Scientist: How does a small helical binder cover exposed leucines while also satisfying the charged side chains around them? That is the problem at this site on a viral NadR/Ttd14 AAA domain-containing protein.

The target is: MKIICIEGCHGCGKTEIISQLGKNYNVLDEGFLEMPKFTLPPQSFTMEFMWMSKWVERVLKLQIKNPSGVYFADRSPFSVLFYAPNGNILELTINKIINDLKIYANIEIITVYIDVQENILWNRIQERLKIEPYRRNYNEHKYSWMETTLKFYRENNHLWTHKIENNNDINIVVGDLVNIASLDCLLTNQL

The starting 64-residue minibinder is: MSFTLDDLQRLLASFPDVSDEIKDAVEEAYRALASAIEEDDPERADRLLDSFRRALSELLRARR

A model of the two together, with the target as the first chain:
Amino acid sequence: MKIICIEGCHGCGKTEIISQLGKNYNVLDEGFLEMPKFTLPPQSFTMEFMWMSKWVERVLKLQIKNPSGVYFADRSPFSVLFYAPNGNILELTINKIINDLKIYANIEIITVYIDVQENILWNRIQERLKIEPYRRNYNEHKYSWMETTLKFYRENNHLWTHKIENNNDINIVVGDLVNIASLDCLLTNQL
Amino acid sequence: MSFTLDDLQRLLASFPDVSDEIKDAVEEAYRALASAIEEDDPERADRLLDSFRRALSELLRARR
């Protein structure tokens, strides 16, 4: 089984890309995991760790149902490195988990970072805020938050299997993701 | 269902805006991977698959 995880700053097009892929391919949106409400803050280190653990459980359950399936996922376990306080300490743990999934469950995690030029990205964020004003609750109205998020993704190239750009037509990016998935399947079937 | 050098060259031809240097790097990475597969060296093939994935990423990123 393969999971193609789409990563990037808010406004890079992940939701739109997953929506387009979902027309013809298997997708894993963020709605496949609902986190229980506890006394802990939603983005606390513990709650982010629990989200990652539930993500792994969901993927293992999908593997039982469709052991040769290919899925496009919105985000990866590596998202917790940014969103969890002190989440950087989890990198080796996540790498170990991903390796266990590959060795013992024949589940391969492929991460694709969607990069966008800063000026284009900021324009997209501002346009989305007009339609979805609730995103202010997640600091998406703040330019400095975009800069901090971009810095994380751009400084952690070792986490991304592929890096592609969404500066122009989203259909090019959707095509690239389909090509990545198809080629990776063909090559790994030769192993 | 095999993926050949000819299959790769047809794929690379679909990226006319990408330099020959980047395309050659993808092709070189494929040849190394194909050699490891042919020699039945699964550990080397797995490492070379990661190298090919990185080269493919450079190809996709170079298209603008």

Colleague: Every structure and binding outcome here is a computed prediction, and none is measured.

Scientist: The first round changes binder helix 3, with A to I at position 45 and R to F at position 61. What happens?

Colleague: The pair scores below the start and is dropped. Binder A45 grazes target L191, while R61 lies against target K163 and E165. The variant has no reliable placement. A phenyl ring may suit those charged neighbours poorly, but either substitution could be responsible.

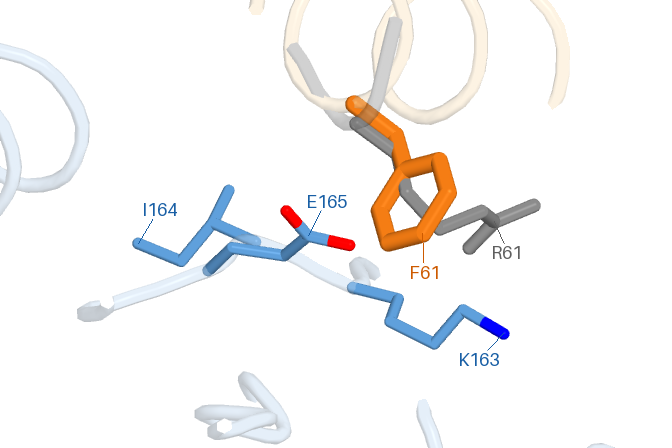
R to F at position 61 near target K163, I164 and E165, with the old side chain gray, the new orange and target residues blue. These views use one predicted model apiece and draw its polar contacts as dashes; the text counts only contacts that most of the models share.

Scientist: What about S to K at position 2, in the opening loop?

Colleague: It scores level with the start, so serine stays. Either side chain only brushes target Q190.

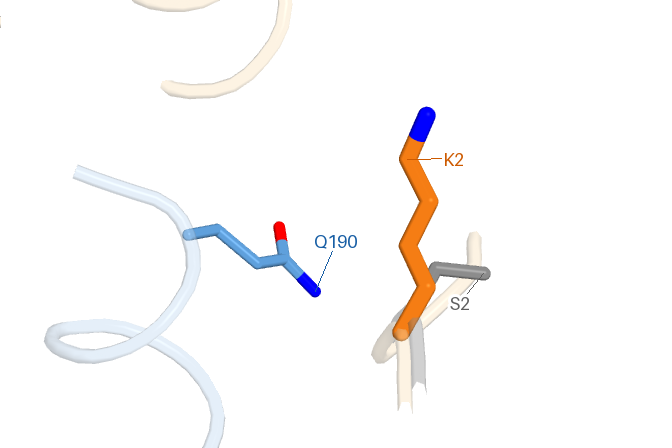
S to K at position 2, beside target Q190.

Scientist: And D to E at position 46, in helix 3?

Colleague: That scores above the start and becomes the running best. Both acids form a salt bridge with target K102. Glutamate's extra methylene may let it reach the lysine more comfortably.

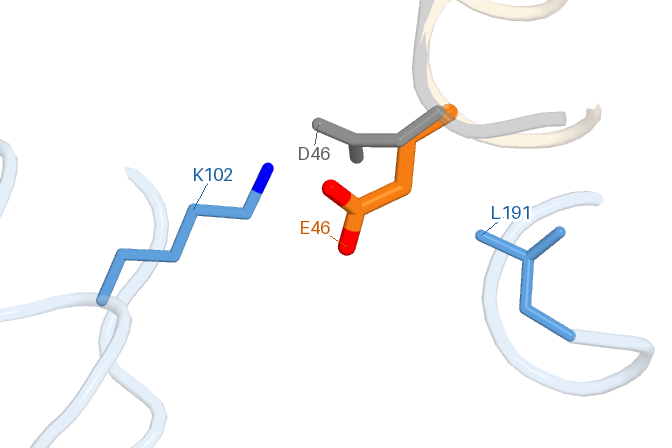
D to E at position 46, with target K102 and L191.

Scientist: How does R to N at position 53, along the same helix, fare?

Colleague: It scores far below the running best. The arginine forms salt bridges with target E108 and D184, rests against T161 and H162, and makes a backbone hydrogen bond with H162, despite the target's positive K2 nearby. Asparagine yields no dependable pose, probably because it lacks both reach and charge.

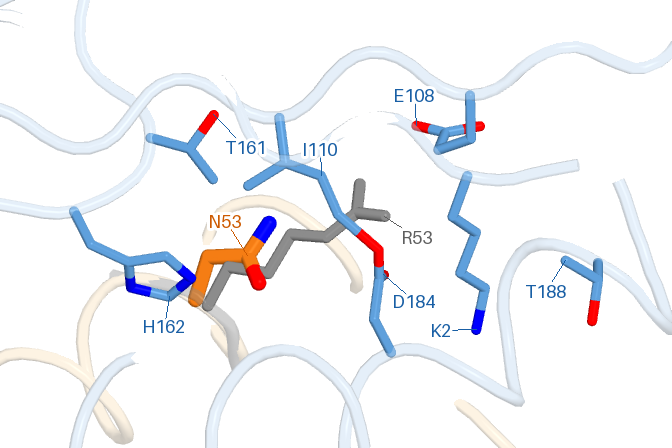
R to N at position 53, with target E108, T161, H162 and D184.

Scientist: Suppose we combine F to M at position 3, I to R at position 37 and R to D at position 63?

Colleague: Together they score far below the running best, with no trustworthy pose. Originally, the binder's loop residue F3 covers target L183 and L186, I37 in helix 2 meets target Q190 and L191, and R63 in the tail pairs with target D176. Lost packing or repulsion between acids could each contribute.

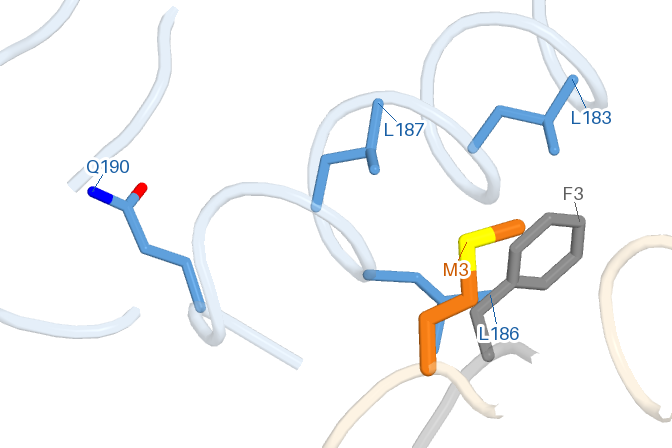
F to M at position 3, with target L183, L186, L187 and Q190.

Scientist: What does E to A at position 46 do?

Colleague: Alanine scores below glutamate, and the binder's placement becomes uncertain. A methyl group cannot pair with target K102, which suggests that the salt bridge matters.

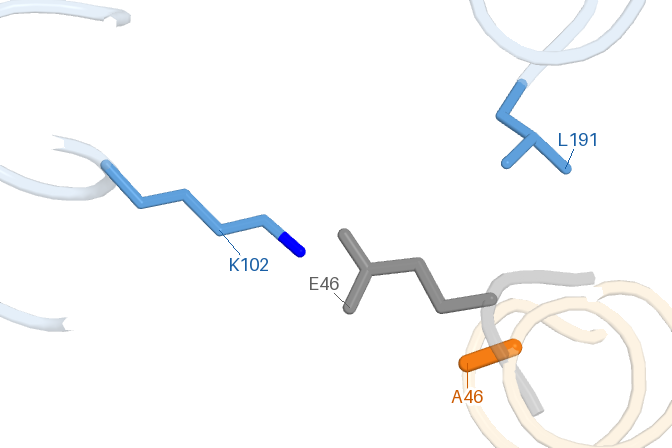
E to A at position 46, with target K102 and L191.

Scientist: Take Y to K at position 30, E to Q at position 46 and R to L at position 61.

Colleague: This round scores far below the running best. Beforehand, binder Y30 in helix 2 touches target L187, E46 pairs with target K102, and R61 leans on target K163. No convincing pose remains. Neutralizing position 46 again looks costly, though its share cannot be separated.

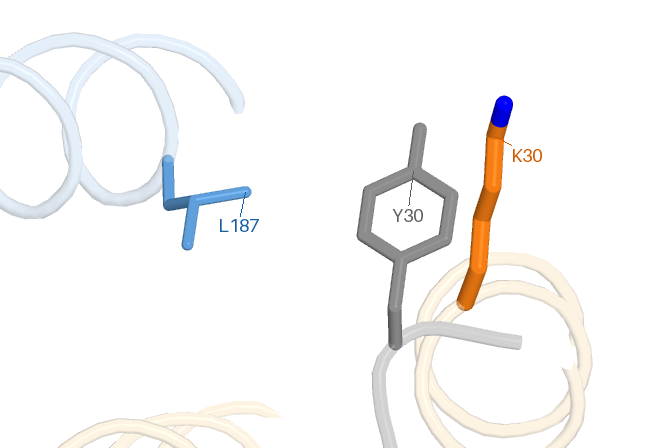
Y to K at position 30 near target L187, with the variant laid onto the earlier design's pose.

Scientist: And S to N at position 2 with Y to H at position 30?

Colleague: They score below the running best and leave the pose unresolved. Binder S2 only skims target Q190, so I suspect histidine, smaller and more polar than tyrosine, is a poorer partner for target L187. Neither substitution is tested alone.

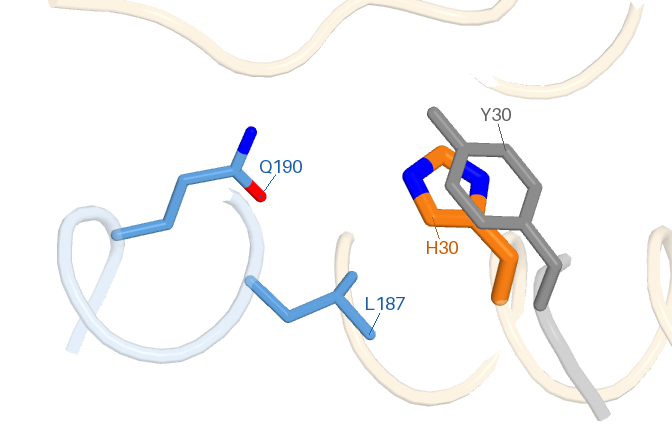
Y to H at position 30, with target L187 and Q190.

Scientist: What about R to T at position 61 by itself?

Colleague: Threonine scores below arginine, which stays. It hydrogen bonds to the backbone of target K163, but apparently that does not repay losing the long arginine's packing against the same residue.

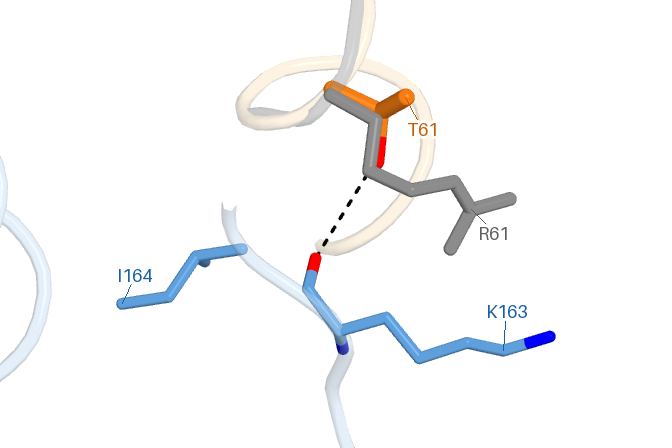
R to T at position 61, with target K163 and I164.

Scientist: How about S to K at position 2 with L to Y at position 56, in helix 3?

Colleague: That scores far above the running best, and both carry forward. Binder K2 still just brushes target Q190 and made no difference alone, so tyrosine is the likely cause. Like leucine, it sits against target I180 and L183, but its broad ring may cover them better. Elsewhere, binder F3 gains target L187 and binder R61 hydrogen bonds to the backbone of target K163, while binder L11 leaves target L183.

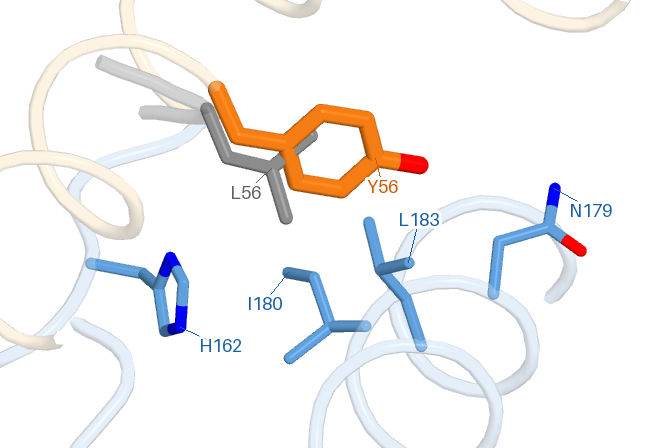
L to Y at position 56, with target H162, N179, I180 and L183.

Scientist: Next come M to R at position 1, A to K at position 25 and L to E at position 48.

Colleague: The trio scores above the running best and is kept. Binder position 1 grazes target L186 before and after, while positions 25 and 48, in helices 2 and 3, make no lasting target contact. The contacts do not explain this gain.

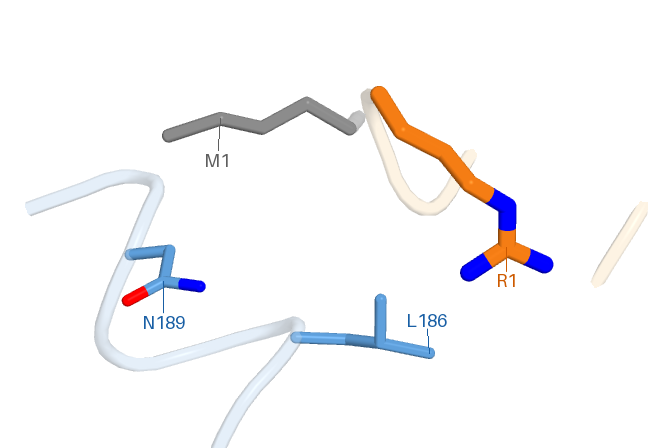
M to R at position 1, with target L186 and N189.

Scientist: What follows from L to A at position 49, in helix 3, and R to K at position 63?

Colleague: The design scores far below the running best. Lysine preserves the salt bridge with target D176, whereas alanine loses leucine's packing on target L187 and scarcely reaches L191. Binder F3 and L33 also lose target L187, and binder R61 loses target E165. A gap in the hydrophobic cluster seems the likelier cause, though it is not isolated.

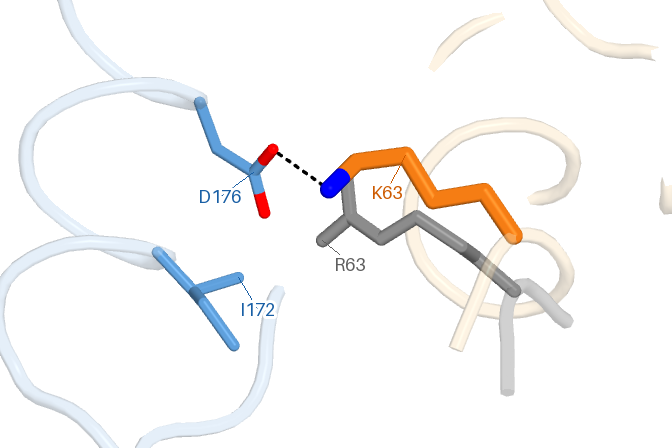
R to K at position 63, with target I172 and D176.

Scientist: And F to E at position 3 with A to W at position 45?

Colleague: These score far below the running best too. Glutamate gives up phenylalanine's hold on target L183, L186 and L187 and its backbone hydrogen bond with Q190, plausibly because charge suits leucines poorly. Binder L60 and R61 also lose contacts. Tryptophan settles against target L191 and binder T4 hydrogen bonds to target Q190, without making up the difference.

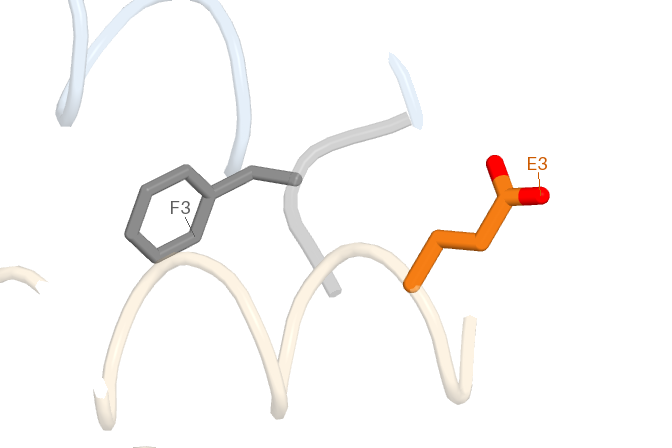
F to E at position 3, with the old binder laid onto the new pose.

Scientist: What does R to P at position 54, within helix 3, do?

Colleague: Proline scores above arginine and joins the running best. The arginine only skims target N157, H158, W160 and T161. Proline brushes just T161, and binder R61 gains packing against target I164. Proline usually strains a helix, so a helpful local shift is conceivable, but the reason is unclear.

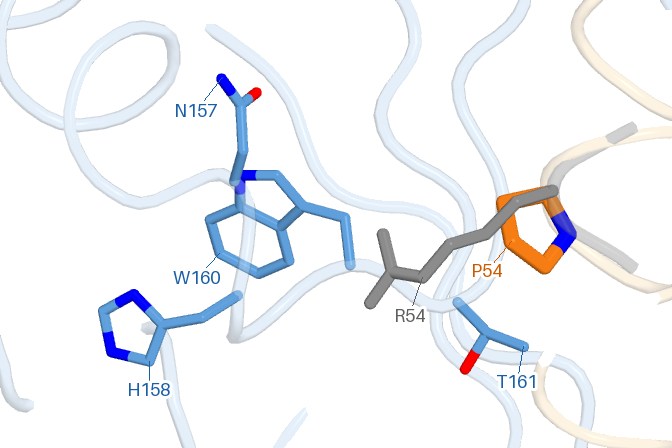
R to P at position 54, with target N157, H158, W160 and T161.

Scientist: Consider F to V at position 3 with R to Q at position 53.

Colleague: The combination scores far below the running best and cannot be placed reliably. Valine offers the target's leucines less surface, and glutamine cannot form salt bridges with target E108 and D184. Either loss could matter.

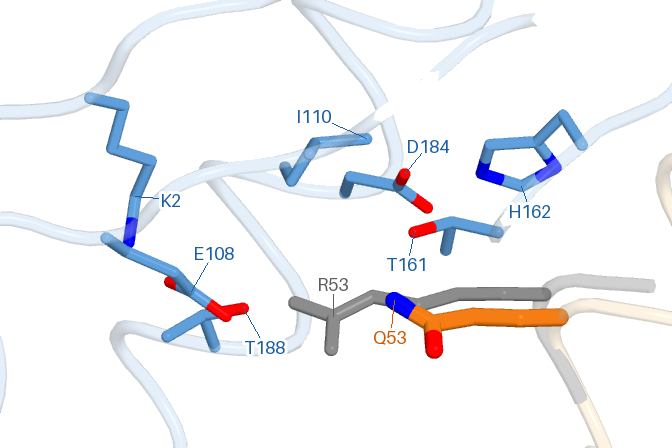
R to Q at position 53, with target E108, T161, H162 and D184.

Scientist: In helix 2, what about L to P at position 33 and I to V at position 37?

Colleague: They score far below the running best. Proline loses leucine's contact with target L187 and may distort the helix, while the shorter valine keeps target Q190 but loses L191. Fresh contacts from binder L11 to target L183, and binder Y30 to target L187 and Q190, do not compensate.

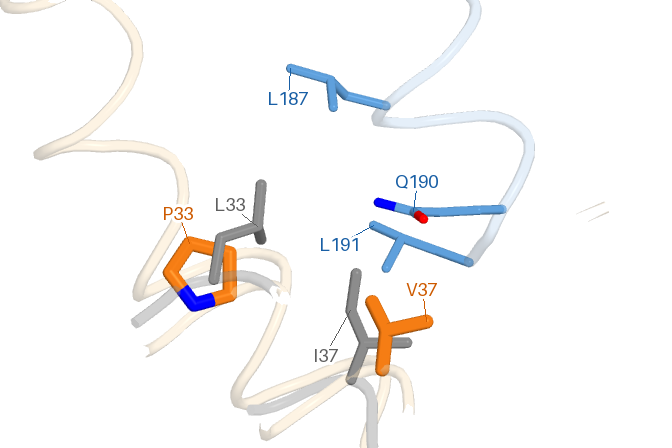
L to P at position 33 and I to V at position 37, with target L187, Q190 and L191.

Scientist: Which design is best overall?

Colleague: The one carrying binder R1, K2, K25, E46, E48, P54 and Y56, which scores far above the start and has a confidently predicted interface.

Its sequence is: RKFTLDDLQRLLASFPDVSDEIKDKVEEAYRALASAIEEDDPERAERELDSFRPAYSELLRARR

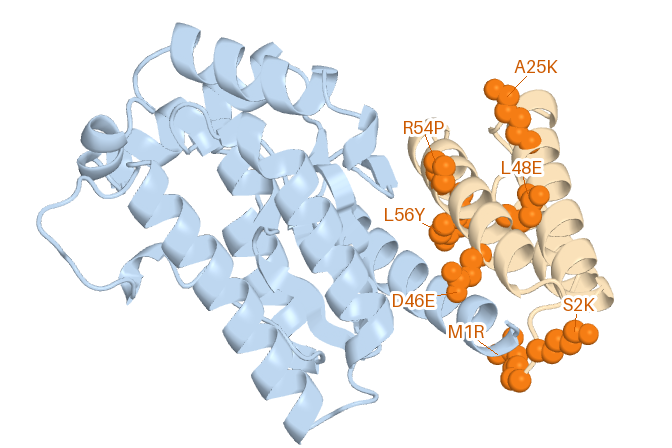
The final complex, with the target pale blue, the binder pale orange and side chains that differ from the start as orange spheres.

Scientist: So what does this target want?

Colleague: The predictions favor substantial hydrophobic side chains against the target's I180, L183, L186, L187 and L191, supplied by binder F3, L33, I37, L49, F52, Y56 and L60. Positions 52 and 60 are supported by contacts alone.

Around that patch, they favor long charged side chains on the binder: E46 for target K102, R53 for target E108 and D184, R61 along target K163 to E165, and probably a positive residue at 63 for target D176. They disfavor shortening or neutralizing positions 46, 53 and 61 and, judging from combined substitutions, shrinking the hydrophobic cluster or putting charge into it.